A lysine on a loop of this bacterial isomerase sits among several side chains of a helical minibinder, offering both a positive tip and a greasy stem. Other loops and nearby helices complete the site.

Target: MPQIRIEHSANLAGAFEPGQLALSIHRLCVEHAKATMDACKSRVINVGDVIVADGAAEGFTMHAEIGLLKGRTAEAKGALAEAVLARLAGAVEGKPGVNLSVEVRDMDTDTYRKQVSS

Starting binder: SIIIIRQIIQLQQQIRRLQQRAERLDKQERQAKRQLAQVIRQTGDPNSPAAQRIQRRIQRLDQQQEQIYDQLEQDYEQLRELKAQLAELLAR

Structure prediction before any mutation:
Amino acid sequence: MPQIRIEHSANLAGAFEPGQLALSIHRLCVEHAKATMDACKSRVINVGDVIVADGAAEGFTMHAEIGLLKGRTAEAKGALAEAVLARLAGAVEGKPGVNLSVEVRDMDTDTYRKQVSS
Amino acid sequence: SIIIIRQIIQLQQQIRRLQQRAERLDKQERQAKRQLAQVIRQTGDPNSPAAQRIQRRIQRLDQQQEQIYDQLEQDYEQLRELKAQLAELLAR
């Protein structure tokens, strides 16, 4: 862990490089959550259908969800969320009206499993 | 079954102590970062001897926290395994 999901509306494709954005978020997890780089895993999802509010205008969204094992402080998780939000804002620099959000959550240690396939 | 229950309790106590230590180190690191910002503002030099001394302290606090979180991850895995063993014994 961390397990990272970055979802963006299709109309933001080409506004940023997905791999570079994900790697920058990995560095923030190392800095703020004291994660190891080797444990960071991301998926960037281009979402074709995004509806904002009443759907009357073209919707622009980008959301990041960061799953951590419990034990980090609320202050560290808040700092991580703020830093990631700033990185998303930088990725869409100059494009007004993009709905940006970040959530940092604790994964359930009793049900979280991982391994590397052999 | 009493042995596994005792192991679970001891591991939970270790997890709690590690979490409390990580919280204390996080507070110390945040204080050190504020002190670093103050020294840089006063000297205008992020590479002054005073700034470098605080940066080294932050680096040690980072390493200590990383070690604790690595241990917590291992302890969470072991706790899950012990709970599974206990559940298996109680089902017999």

Every structure here, and every gain, loss or tie, is a computational estimate rather than a measurement. Each candidate is built on the best design so far, the incumbent, and compared with it. Mutations are always in the binder.

## Candidate 1

Problem: Gln19, on the first helix, grazes target Gly71. How would Gln19→Ile change the interaction?

Solution: It is predicted to strengthen it, and this becomes the incumbent. Isoleucine packs against Gly71, whose lack of a side chain probably leaves room for a branched hydrophobic neighbour.

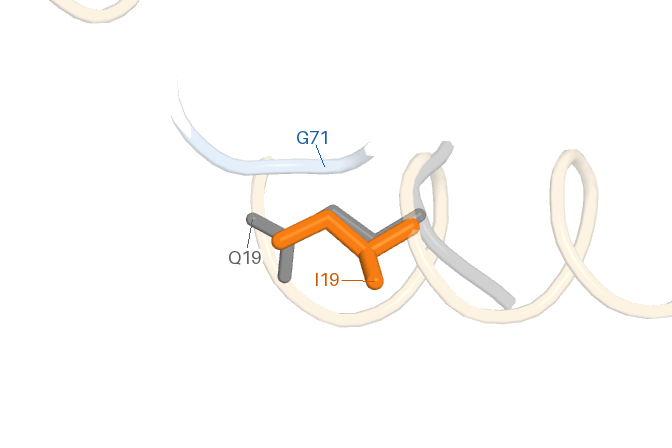
Gln19→Ile beside target Gly71, with the old side chain gray, the new one orange and target residues blue. Dashes in these pictures mark polar contacts in a single prediction; the description keeps to bonds found in a majority of the models.

## Candidate 2

Problem: Gln67, on the second helix, has no lasting contact with the target. Does Gln67→Arg favour binding or disfavour it?

Solution: Neither, the prediction suggests, so the incumbent stays. Arginine finds no partner either.

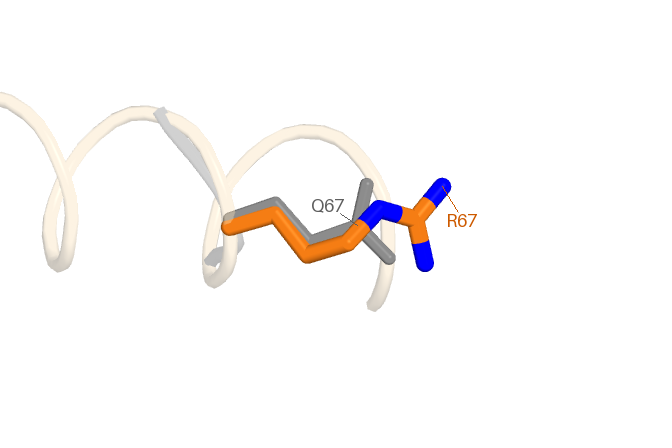
Gln67→Arg, with no target residue close enough to draw.

## Candidate 3

Problem: Glu29 and Asp62, on different helices, both form salt bridges with target Lys34, and Asp62 also packs against it. Does Glu29→His + Asp62→Glu make the binder stickier?

Solution: No, it is predicted to be less sticky. Both replacements only brush Lys34. Losing both bridges at once may be the cost, though the mutations' effects cannot be separated.

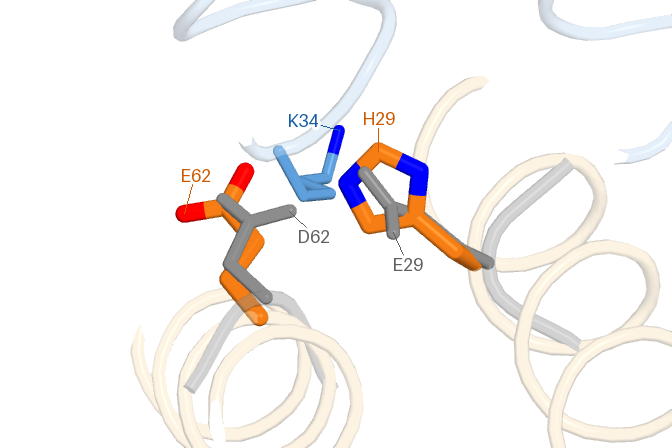
Glu29→His + Asp62→Glu around target Lys34.

## Candidate 4

Problem: On the second helix, Gln65 packs against target Lys34, while Leu79 has no stable contact. Is the Gln65→Leu + Leu79→His variant predicted to bind more strongly?

Solution: Yes, and both mutations join the incumbent. Leu65 still lies against Lys34, plausibly suiting its hydrocarbon stem, and His79 just reaches target Asp110. Either could be responsible.

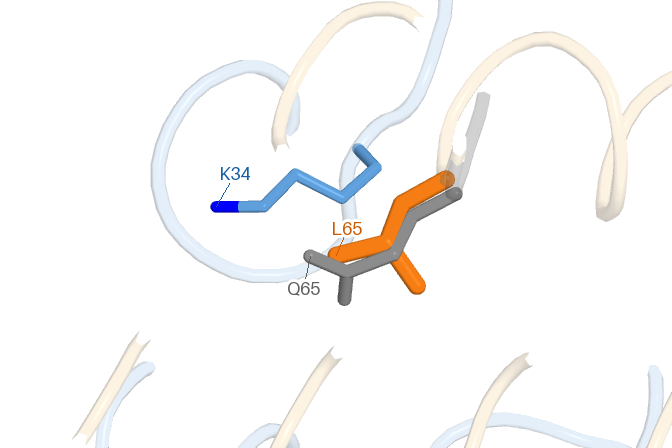
Gln65→Leu beside target Lys34.

## Candidate 5

Problem: Asp26 packs against and hydrogen-bonds to target Thr73, near the like-charged target Glu75. Binder Glu73 packs against target Leu69 and forms a salt bridge with target Lys114. How would Asp26→Leu + Glu73→Trp change the interaction?

Solution: It is predicted to weaken it sharply. No reliable binding arrangement emerges, perhaps because neither hydrophobic replacement can reproduce the old polar contacts.

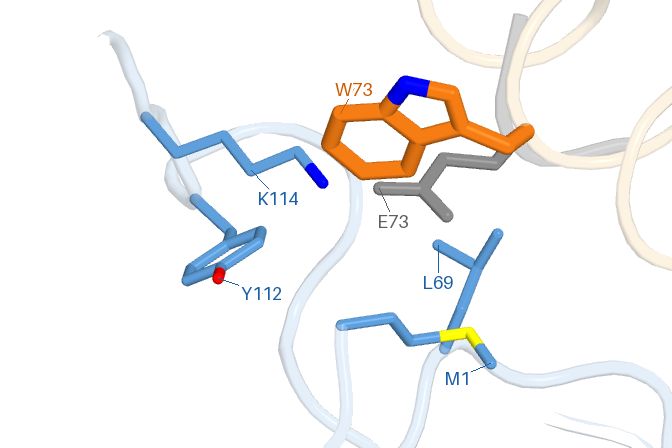
Glu73→Trp with target Met1, Leu69, Tyr112 and Lys114.

## Candidate 6

Problem: Tyr69, on the second helix, rests against target Lys34, Gly71 and Arg72. Does Tyr69→Ile favour binding or disfavour it?

Solution: It strongly disfavours it in the prediction, leaving the binder's placement uncertain. A broad ring can span two target loops, which the shorter isoleucine probably cannot.

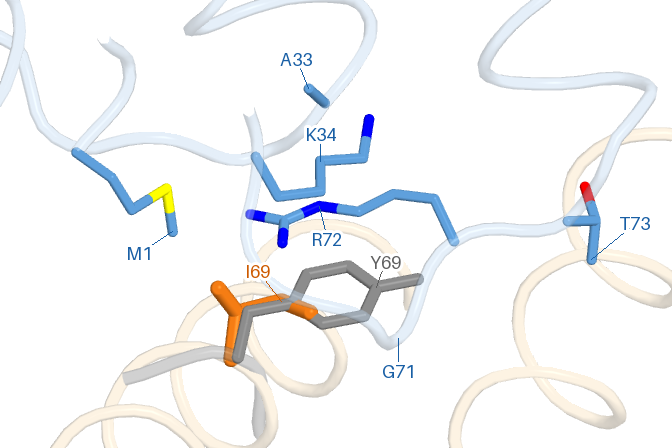
Tyr69→Ile among target residues including Lys34, Gly71 and Arg72.

## Candidate 7

Problem: On the second helix, Leu72 skims target Lys70 and Glu77 skims target Lys114. Does Leu72→Phe + Glu77→Asp make the binder stickier?

Solution: No, it is computed to be far less sticky. Phe72 packs against target Gly71, while Asp77 has no dependable contact. Binder Asp62, Tyr69 and Arg80 each lose a packing contact, so the larger ring may be crowding the interface, although the shortened acid could also matter.

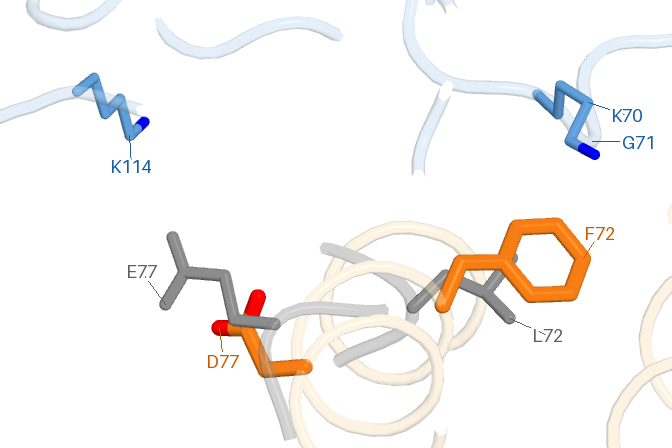
Leu72→Phe + Glu77→Asp near target Lys70, Gly71 and Lys114.

## Candidate 8

Problem: On the first helix, Glu29 pairs with target Lys34, and Arg30 packs against target Glu75 and hydrogen-bonds to its backbone. Is the Glu29→Ala + Arg30→Trp variant predicted to bind more strongly?

Solution: No, it appears to bind much more weakly. Neither replacement keeps hold of the target, and binder Tyr69 slips off target Gly71. Removing two charges that complement the target is a likely cause.

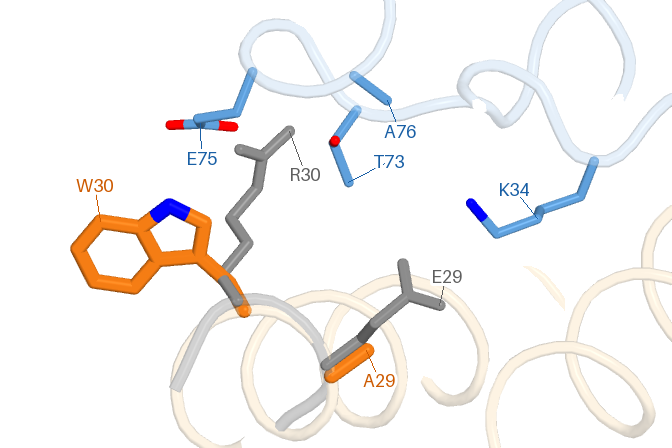
Glu29→Ala + Arg30→Trp near target Lys34, Thr73, Glu75 and Ala76.

## Candidate 9

Problem: Binder Glu73 lies against target Leu69 and bridges to target Lys114. How would Glu73→Asp change the interaction?

Solution: It is expected to weaken it. Aspartate keeps the Leu69 packing but loses the salt bridge. The charge is unchanged, so being one carbon shorter seems to be the trouble.

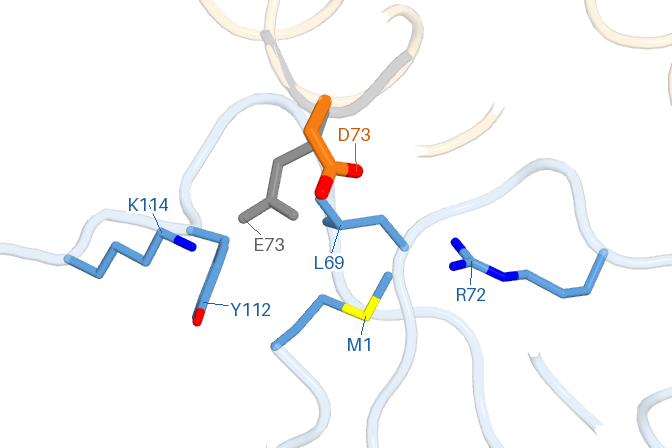
Glu73→Asp with target residues including Leu69 and Lys114.

## Candidate 10

Problem: Glu66, on the second helix, lightly touches target Lys34 and Ala35, while Glu73 meets target Leu69 and Lys114. Does Glu66→Tyr + Glu73→Lys favour binding or disfavour it?

Solution: It heavily disfavours predicted binding, and no convincing complex forms. Lys73 would bring a positive charge toward Lys114, a plausible repulsion, though Tyr66 may contribute.

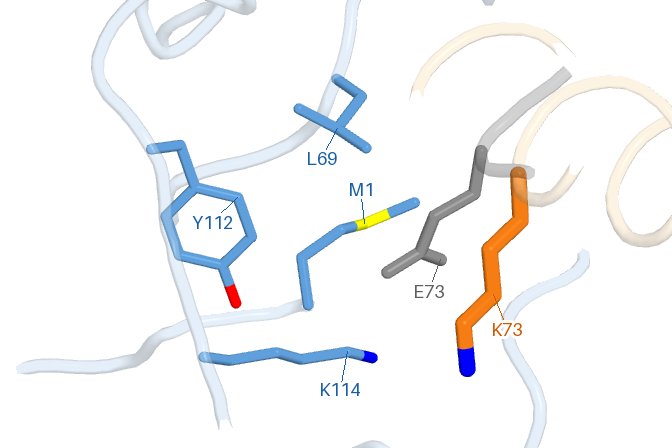
Glu73→Lys, laid onto the incumbent's pose, near target Met1, Leu69 and Lys114.

## Candidate 11

Problem: Glu73 offers target Leu69 a packing surface and target Lys114 a charge. Does Glu73→Phe make the binder stickier?

Solution: No, it is modelled as much less sticky. The ring packs against target Met1, Leu69 and Lys114, but the salt bridge disappears, and binder Asp62 and Tyr69 each lose a packing contact. Extra surface apparently cannot replace the charge pair.

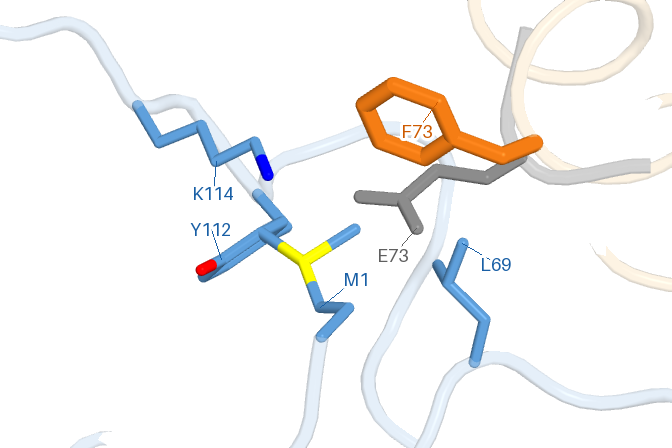
Glu73→Phe with target Met1, Leu69, Tyr112 and Lys114.

## Candidate 12

Problem: On the second helix, Asp62 packs against target Lys34 and forms a salt bridge with it, while Asp70 has no consistent partner. Is the Asp62→Gly + Asp70→Asn variant predicted to bind more strongly?

Solution: Yes, and it becomes the incumbent. Gly62 only grazes Lys34, Asn70 brushes target Thr36, and binder Tyr69 loses its packing on target Gly71. Binder Glu66, however, gains a hydrogen bond to Thr36, which may offset those losses. Neither mutation can take sole credit, but the Asp62 bridge looks dispensable while Glu29 keeps its own.

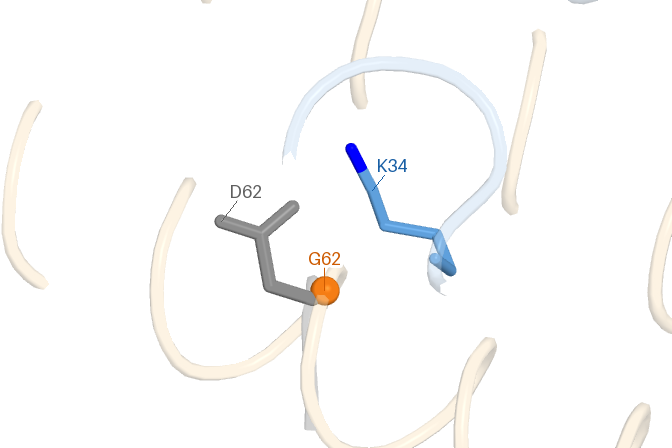
Asp62→Gly beside target Lys34.

## Candidate 13

Problem: Tyr76, on the second helix, packs against target Leu69, Lys70 and Thr109, and hydrogen-bonds to the Lys70 backbone. How would Tyr76→Val change the interaction?

Solution: It is predicted to weaken it greatly. Valine makes only glancing contact with target Leu69 and Tyr112, and the binder shifts. Its first helix finds new contacts with target Lys70 and Gly71, but Glu66 loses its hydrogen bond and Glu73 its packing. The tyrosine probably anchors the whole arrangement.

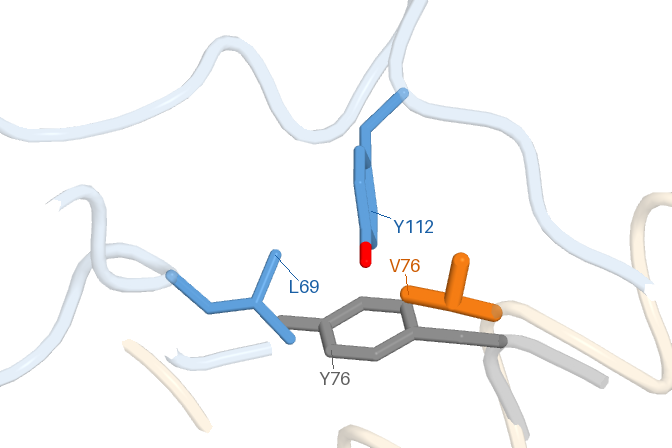
Tyr76→Val near target Leu69 and Tyr112, with the old binder laid onto the new pose.

## Candidate 14

Problem: Asp26 hydrogen-bonds to target Thr73, and binder Glu73 pairs with target Lys114. Does Asp26→Phe + Glu73→Arg favour binding or disfavour it?

Solution: It markedly disfavours it in the model, which cannot place the binder reliably. Phenylalanine cannot supply the hydrogen bond and arginine would likely repel Lys114, so either may be at fault.

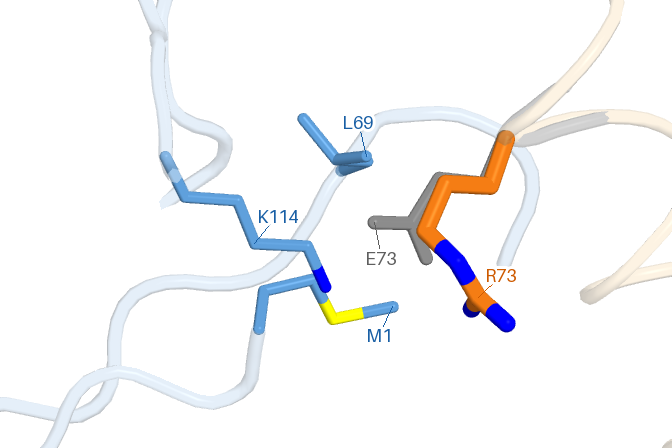
Glu73→Arg, laid onto the incumbent's pose, near target Met1, Leu69 and Lys114.

## Candidate 15

Problem: Glu29 bridges to target Lys34. Arg80, on the second helix, packs against target Asp110 and the like-charged target Arg113. Does Glu29→Ile + Arg80→Pro make the binder stickier?

Solution: No, it is predicted to be far less sticky, with no trustworthy docked structure. Isoleucine removes the remaining acidic bridge to Lys34, and proline tends to break helices. Both are plausible causes.

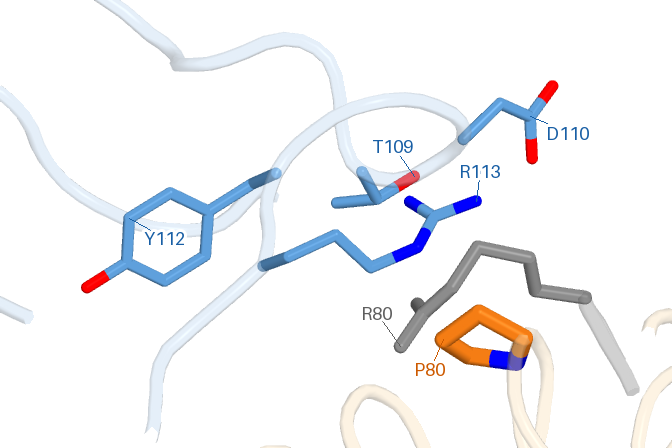
Arg80→Pro near target Thr109, Asp110, Tyr112 and Arg113.

## Candidate 16

Problem: Binder Tyr76 sits against target Leu69, Lys70 and Thr109, with a hydrogen bond to the Lys70 backbone. Is the Tyr76→Trp variant predicted to bind more strongly?

Solution: No, it appears to bind far more weakly. Tryptophan still packs against Lys70 and Thr109 but loses Leu69 and the hydrogen bond. With valine also faring badly, the position seems to need tyrosine's particular shape and hydroxyl.

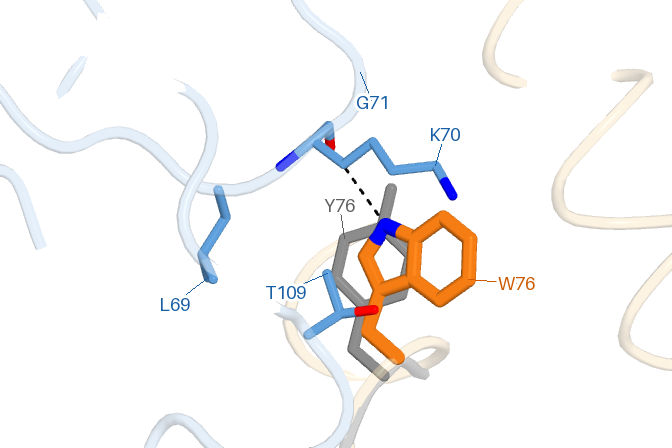
Tyr76→Trp with target Leu69, Lys70, Gly71 and Thr109.

## What this target wants

The best design is candidate 12, carrying Gln19→Ile + Asp62→Gly + Gln65→Leu + Asp70→Asn + Leu79→His. It is predicted to bind far better than the start, with a confidently modelled interface.

Final binder: SIIIIRQIIQLQQQIRRLIQRAERLDKQERQAKRQLAQVIRQTGDPNSPAAQRIQRRIQRLGQQLEQIYNQLEQDYEQHRELKAQLAELLAR

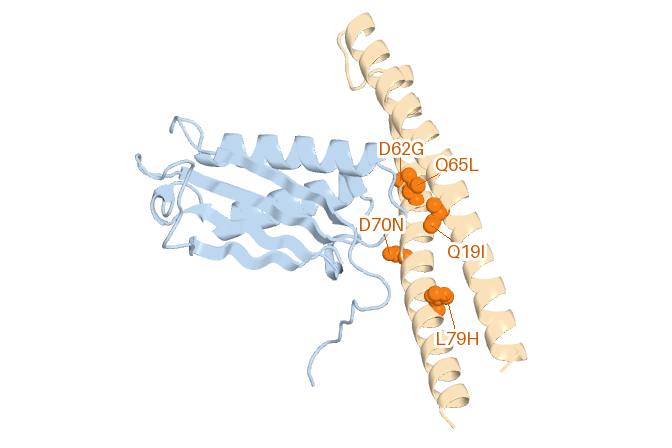
The final complex, with the target pale blue, the binder pale orange and side chains that differ from the start as orange spheres.

The predictions favour a core of three binder residues: Tyr69 across target Lys34 and Arg72, Glu73 long enough to pair with target Lys114, and Tyr76 bonded to the backbone of target Lys70. They also favour hydrophobic Ile19 against target Gly71.

Around target Lys34, the favoured design uses acidic Glu29 and greasy Leu65, with Glu66 bonded to nearby target Thr36. It keeps Asp26 on target Thr73, Arg30 on target Glu75, and Arg80 and Lys83 on target Asp110. The evidence for these is less direct, since none was changed alone.

The predictions argue against swapping either tyrosine for a small branched side chain, enlarging Tyr76, or shortening Glu73 or removing its charge. Proline within the second helix and large rings in place of polar contacts also look risky.